Engineer: How does a nanobody grip a site where aromatic and aliphatic side chains lie among charged ones, beside a strand with polar groups to satisfy? The target is a type II toxin-antitoxin system YafQ family toxin from a Synergistaceae bacterium.

Target sequence: MRSVRQTRQTAAFKRDFKREIKRASRHILKERLWGVVAALTMGSPLDPSYRDHPLGGNWRGHRECHIAPDLLLLYYLSEDALTLVRLGSHAELFGL

Starting nanobody: EVQLVESGGGLVQAGGSLRLSCVASGIGANLDNMAWYRQPPGNERDWVATIYDDYSFYADSVKGRFTVSRDNAKNTLYLQMNSLEPEDTATYYCWDLDKAIWGQGTLVTVSS

Predicted starting complex, target first:
């Protein structure tokens, strides 16, 4: 079996998840989030539609992917761990 | 050290049902963030279902047919599988998301 990453979560991610699961887009979150997390923990490629890419600036070393057009998962990936950092709209995560 | 042991697999006819169990043991064992994966013969492991706190999530291929649940008093995670199809044939693994620990797997064979 290939080495599989440990999954970690920030306190902010936990709060973000509780907020997002109660919103109108919760069905998209329920449909896609944990499949994306599974792929990331196993090192499997994501479908290009998730637009997975690295971040710069204050988020250097972090990545984001699009669970939905305006529902972003921010994460940090190391060899042995996947850290779920934030979940939310662009405005919520980057402060419009 | 936490260990996970799956059971409940076997041979079943298409359209049938099985319930898988995953017992967690050891210091620090809990079932807050757990998942089921499956590995069909000759293929990579695929995600099946996740239970995260009080929420359950399912792959499209199993929605409406499979139900994940847990009994914290028994430290046991369950996967109820209904309306089984030959494509559901696989070794099923439980996975602790936080600790990155797999069980040893239980084989489910669905005959047509």
């Amino acid at each position: 079996m290939r080495s599989v990453r440990q999954t970690r979560q920030t306190a902010a991610f936990k709060r973000d998840f509780k907020r997002e699961i109660k919103r109108a887009s919760r069905h998209i979150l329920k449909e896609r989030l944990w499949g994306v997390v599974a792929a990331l923990t196993m090192g499997s490629p994501l479908d290009p539609s998730y637009r997975d890419h690295p971040l710069g600036g204050n988020w250097r070393g972090h990545r984001e992917c699009h669970i939905a057009p305006d529902l972003l998962l921010l994460y940090y990936l190391s060899e042995d761990a996947l850290t779920l950092v934030r979940l939310g709209s662009h405005a919520e995560l980057f402060g419009l | 050290e936490v260990q996970l042991v799956e059971s409940g697999g076997g041979l079943v006819q298409a359209g049938g049902s099985l319930r898988l169990s995953c017992v967690a043991s050891g210091i620090g064992a809990n079932l807050d963030n757990m998942a089921w994966y499956r590995q069909p013969p000759g293929n990579e492991r695929d995600w099946v279902a996740t239970i995260y706190d009080d929420y359950s999530f399912y792959a499209d291929s199993v929605k409406g047919r499979f139900t994940v649940s847990r009994d914290n008093a028994k430290n046991t995670l369950y996967l109820q599988m209904n309306s089984l199809e030959p494509e559901d044939t696989a070794t099923y693994y439980c996975w602790d998301l936080d600790k990155a620990i797999w069980g040893q797997g239980t084989l489910v064979t669905v005959s047509s």

Analyst: It has to cover the nonpolar surface without stranding charges or hydrogen-bonding groups. All the structures and binding effects here come from computation, not measurement. Numbering runs sequentially along each chain, not by an antibody scheme.

Engineer: Is predicted binding gained or reduced with p.Tyr52Arg, in the binder's CDR2?

Analyst: Reduced, by a large margin. Tyr52 hydrogen-bonds to target Gln9 and packs against Gln9, Phe17 and Trp34. With arginine, no reliable pose emerges, plausibly because a flexible, charged chain suits these aromatic neighbours poorly. The starting design remains the parent sequence.

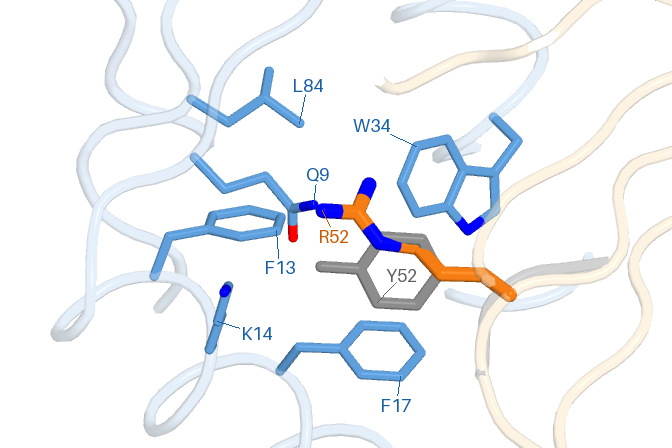
The p.Tyr52Arg variant overlaid on the parent's pose near target Gln9, Phe17 and Trp34, with the old side chain gray, the new one orange and target residues blue. The close-ups each come from a single predicted structure, whose polar contacts are dashed; the text follows the consensus of the predictions, so the two can differ.

Engineer: How would you describe the impact of p.Tyr55Val, also in CDR2?

Analyst: Positive, the prediction says. Valine keeps tyrosine's packing on target Phe17 and Ile21 and adds Lys30. Binder Tyr52 now reaches Phe13, and binder Asp53 gains Phe17 and a salt bridge to Lys18, although framework Tyr37 loses target Ala38. A smaller side chain may let the loop settle closer. This variant becomes the parent sequence.

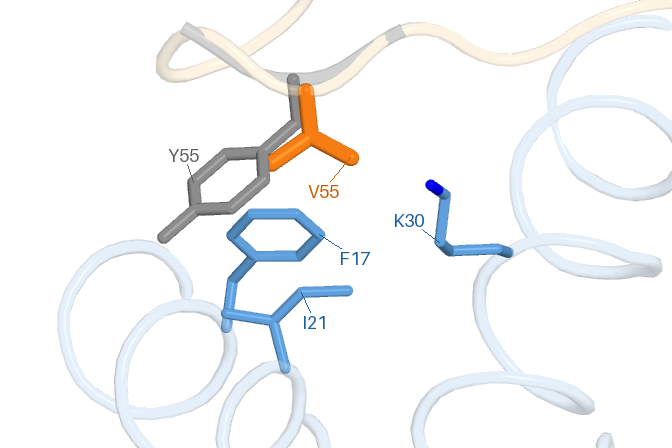
The p.Tyr55Val substitution beside target Phe17, Ile21 and Lys30.

Engineer: On this new background, does p.Tyr52Arg outperform the parent sequence?

Analyst: No, it is predicted to underperform badly. Tyr52 now adds target Phe13 to its earlier partners, and arginine again yields no dependable complex. Valine at 55 apparently does nothing to make this charge acceptable.

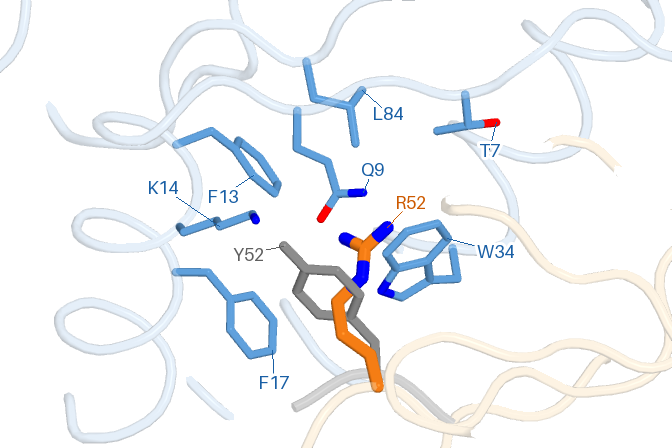
The p.Tyr52Arg variant overlaid on the parent's pose, among target Gln9, Phe13, Phe17 and Trp34.

Engineer: Does p.Leu97Val, in CDR3, make the binder stick better?

Analyst: No, modelled binding stays roughly where it was. In the current parent, Leu97 packs on target Trp34. Valine keeps that, touches Thr7 and makes a backbone-to-backbone hydrogen bond with it. The additions bring no clear advantage, so leucine stays.

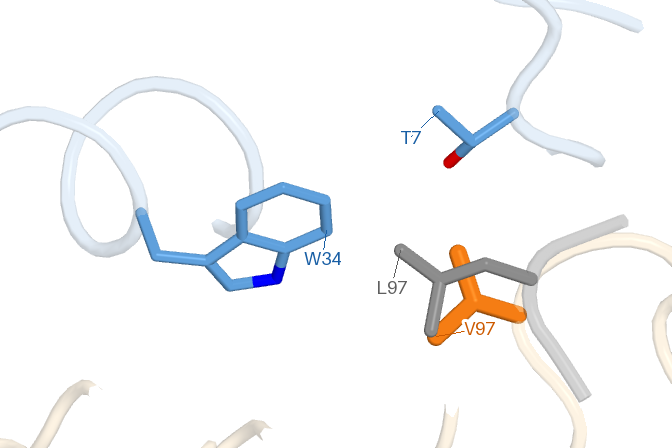
The p.Leu97Val substitution with target Thr7 and Trp34.

Engineer: Does p.Thr50Leu, in CDR2, leave the target bound more firmly?

Analyst: No, far less firmly in the prediction. Thr50 lies against target Trp34, whereas the leucine variant has no trustworthy pose. I infer that there is little room beside the indole for a longer side chain.

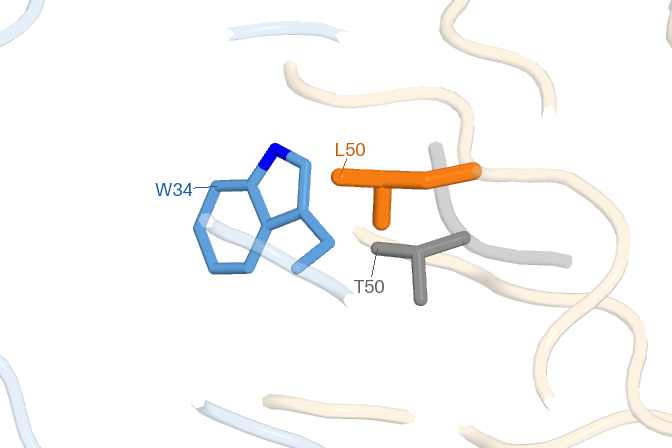
The p.Thr50Leu substitution next to target Trp34.

Engineer: Does the p.Tyr52Trp variant gain or lose affinity?

Analyst: It loses a great deal of predicted affinity. Tryptophan retains the hydrogen bond to target Gln9 and the packing on Gln9, Phe13, Phe17 and Trp34. However, binder Asp53 and Val55 both lose Phe17. The larger ring may displace its neighbours, so a residue can keep its own contacts and still cost the loop.

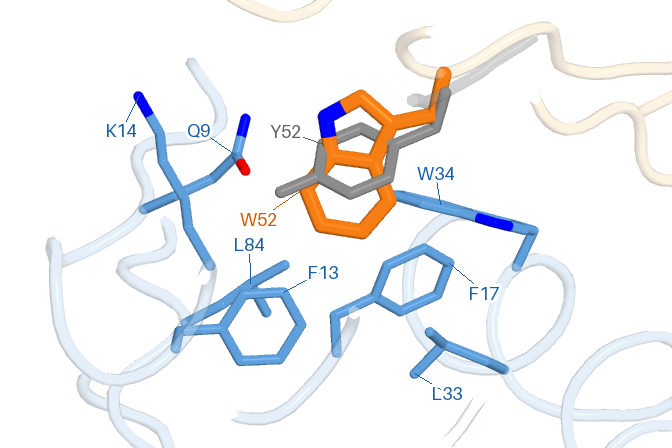
The p.Tyr52Trp substitution among target Gln9, Phe13, Phe17 and Trp34.

Engineer: Is binding gained or reduced with p.Phe57Lys, in CDR2?

Analyst: Sharply reduced, as computed. Phe57 rests against target Phe17, Lys30 and Trp34, and lysine leaves the binder without a credible placement. It removes a flat nonpolar face and would bring positive charge near Lys30, either of which could hurt.

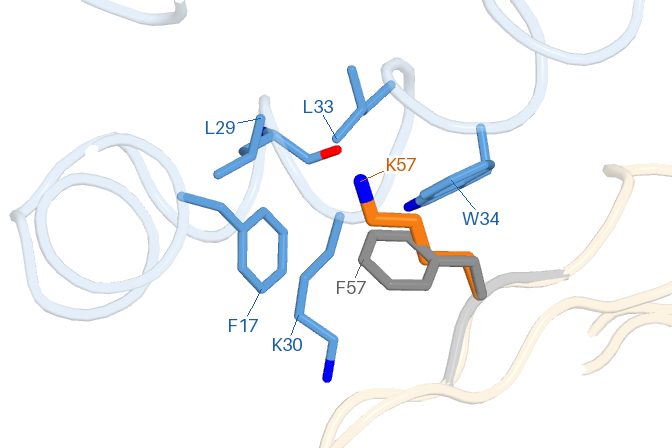
The p.Phe57Lys variant overlaid on the parent's pose near target Phe17, Lys30 and Trp34.

Engineer: What is the impact of p.Val55Thr?

Analyst: Negative, according to the model. Threonine keeps target Lys30 but loses valine's contacts with Phe17 and Ile21, and binder Tyr52 loses Phe13. The two side chains are similar in shape, so trading a methyl for a hydroxyl on a greasy patch is the likely cause. Valine stays.

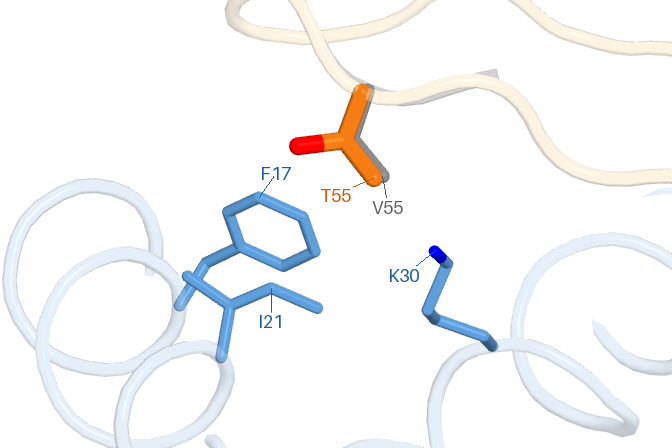
The p.Val55Thr substitution facing target Phe17, Ile21 and Lys30.

Engineer: Does p.Phe57Ile outperform the parent sequence?

Analyst: No, its predicted binding falls far short. Phenylalanine's packing on target Phe17, Lys30 and Trp34 gives way to an uncertain pose. Isoleucine is nonpolar too, which suggests that shape matters here as well as hydrophobicity.

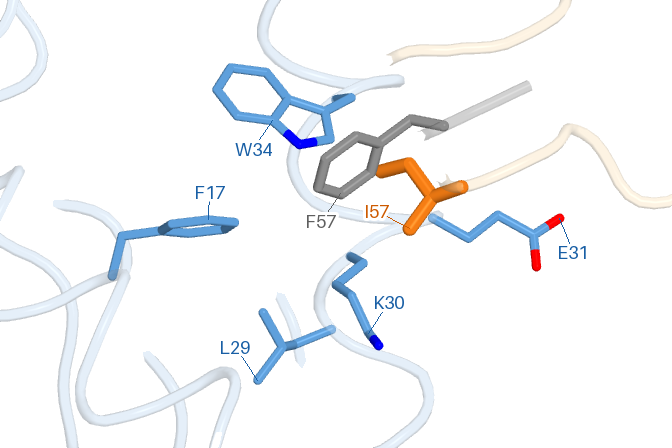
The p.Phe57Ile substitution near target Phe17, Lys30 and Trp34.

Engineer: Does p.Leu97Asn make the binder stick better?

Analyst: Yes, it greatly improves predicted binding. Asparagine gives up leucine's packing on target Trp34 and forms a backbone-to-backbone hydrogen bond with Thr7, while binder Tyr52 loses its hydrogen bond to Gln9. Valine made the same backbone bond without benefit, so the contacts don't explain the gain. A polar side chain may simply sit better beside this strand. This variant is the new parent sequence.

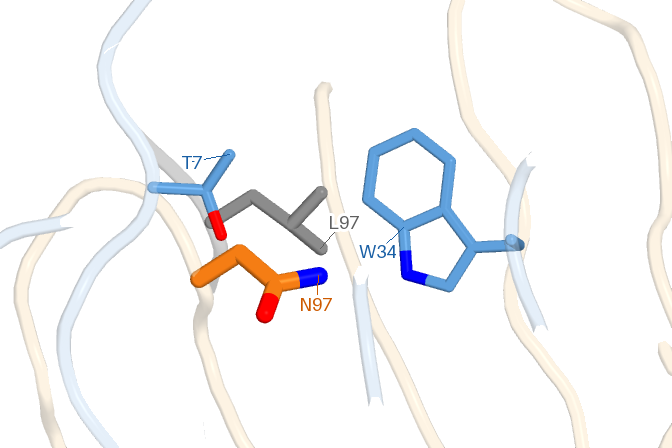
The p.Leu97Asn substitution with target Thr7 and Trp34.

Engineer: Is the target held more firmly with p.Tyr52Ile?

Analyst: No, it is expected to be held much less firmly. Even without its hydrogen bond, Tyr52 packs on target Gln9, Phe13, Phe17 and Trp34. Isoleucine gives no convincing pose, probably because a short, branched chain cannot span that surface.

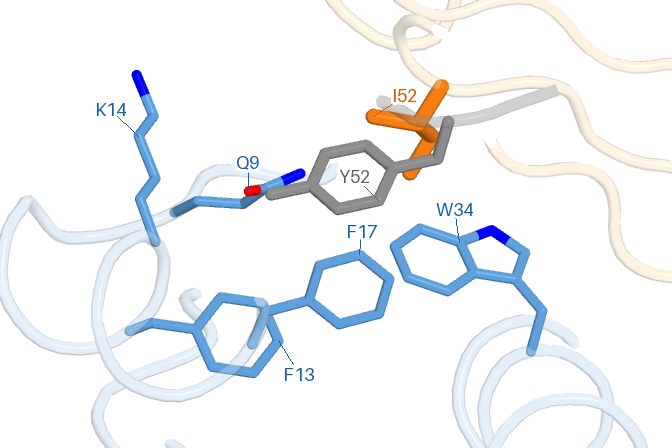
The p.Tyr52Ile substitution among target Gln9, Phe13, Phe17 and Trp34.

Engineer: Does the p.Phe57His variant gain or lose affinity?

Analyst: It loses heavily in computed affinity. In this parent, Phe57 touches target Leu33 as well as Phe17, Lys30 and Trp34. With histidine, the complex cannot be modelled reliably. A smaller, more polar ring seems a poor substitute, aromatic though it is.

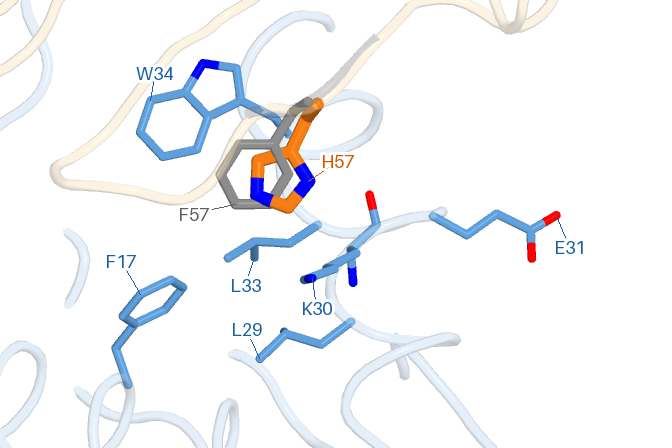
The p.Phe57His substitution near target Phe17, Lys30, Leu33 and Trp34.

Engineer: Is binding gained or reduced with p.Asp98Glu, in CDR3?

Analyst: Gained, in the prediction. Glutamate preserves the backbone hydrogen bond to target Gln6 and adds a hydrogen bond to Gln9, presumably because its extra methylene extends its reach. Binder Tyr52 recovers its own bond to Gln9, and CDR1 Asn33 now packs on target Trp34. This variant carries forward as the parent sequence.

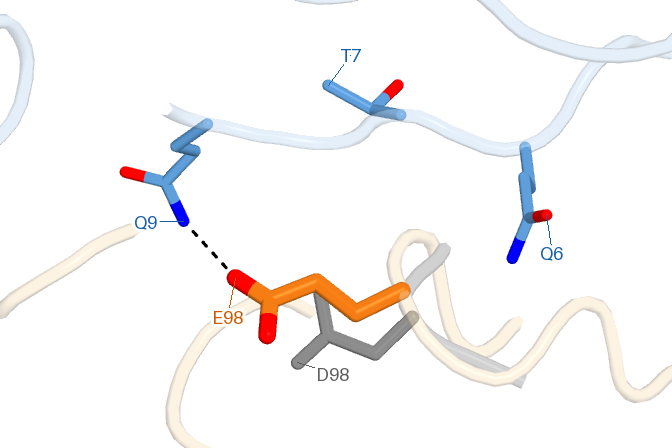
The p.Asp98Glu substitution alongside target Gln6, Thr7 and Gln9.

Engineer: How would you describe the impact of p.Phe57Leu?

Analyst: Strongly negative, as modelled. Leucine keeps target Trp34 and picks up Glu31, but lets go of Phe17, Lys30 and Leu33. Binder Trp47 trades target Trp34 and Gly35 for Met42, and binder Asn33 loses Trp34. A new salt bridge from binder Asp54 to Lys30 does not compensate. The interface appears to shift without the phenyl ring.

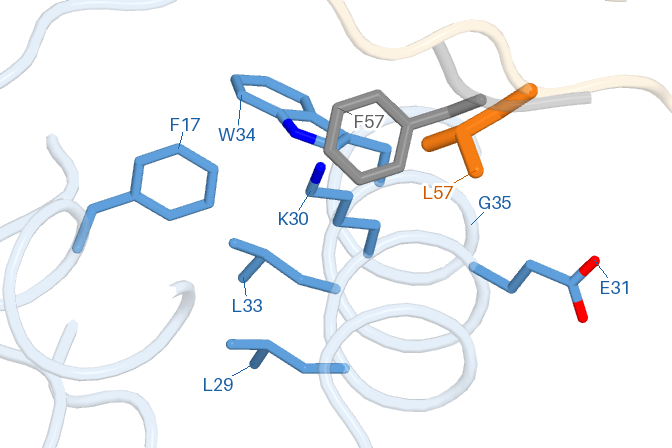
The p.Phe57Leu substitution with target Phe17, Lys30, Glu31, Leu33 and Trp34.

Engineer: Does p.Asp53Ser, in CDR2, outperform the parent sequence?

Analyst: No, they are predicted to perform alike. Serine still packs on target Phe17 but lacks aspartate's salt bridge to Lys18. That charge pair may contribute little, as is common where water competes for the charges. Aspartate is retained.

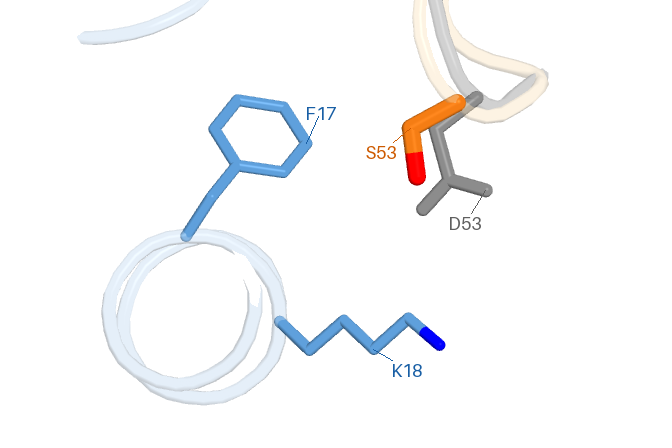
The p.Asp53Ser substitution beside target Phe17 and Lys18.

Engineer: Does p.Ala100Leu, in CDR3, make the binder stick better?

Analyst: No, it makes predicted binding much worse. Both side chains pack on target Gln6, while framework Lys63 loses its hydrogen bond to the backbone of target Glu31. Added bulk might tilt the binder, but the contacts leave the size of the loss unexplained. Alanine stays.

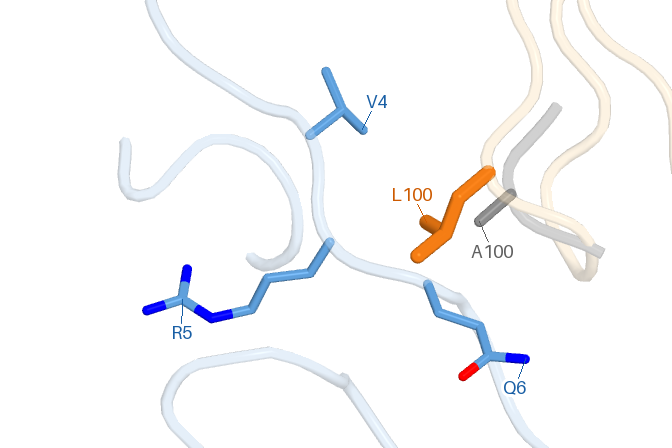
The p.Ala100Leu substitution near target Val4, Arg5 and Gln6.

Engineer: Which design comes out best overall?

Analyst: The one combining p.Tyr55Val, p.Leu97Asn and p.Asp98Glu. Its predicted binding is far better than the starting design's, and its interface is modelled with confidence.

Final nanobody: EVQLVESGGGLVQAGGSLRLSCVASGIGANLDNMAWYRQPPGNERDWVATIYDDVSFYADSVKGRFTVSRDNAKNTLYLQMNSLEPEDTATYYCWDNEKAIWGQGTLVTVSS

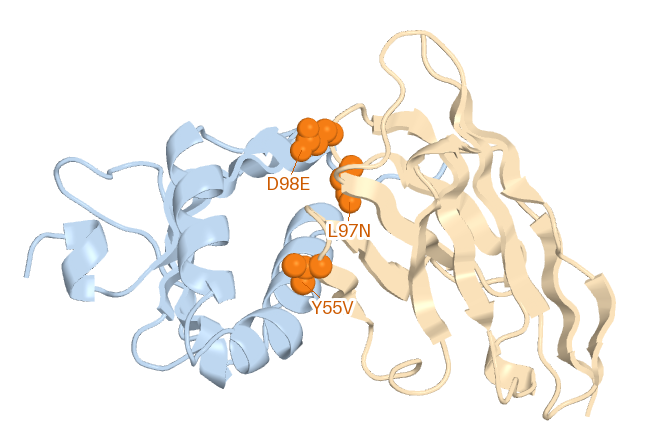
The whole final complex, with the target pale blue, the binder pale orange and side chains that differ from the start as orange spheres.

Engineer: So what does this target want from a binder?

Analyst: The predictions favor a closely fitted CDR2 over the target's helical patch of Phe13, Phe17, Ile21 and Trp34. That means tyrosine at binder position 52, phenylalanine at 57, compact nonpolar valine at 55, and threonine at 50, which packs on and hydrogen-bonds to Trp34 in the final model. Framework Trp47 also covers target Trp34, while binder Tyr37, Trp95 and Trp102 meet target Val4, though none of these is varied here.

Along the target strand bearing Gln6, Thr7 and Gln9, the predictions favor polar CDR3 residues, asparagine at 97 and glutamate at 98, with a small alanine at 100. The charge at 53 looks optional. They argue against extra bulk at 50, 52 or 100, a polar swap at 55, and replacing the rings at 52 and 57 with charged, aliphatic or differently sized aromatic side chains.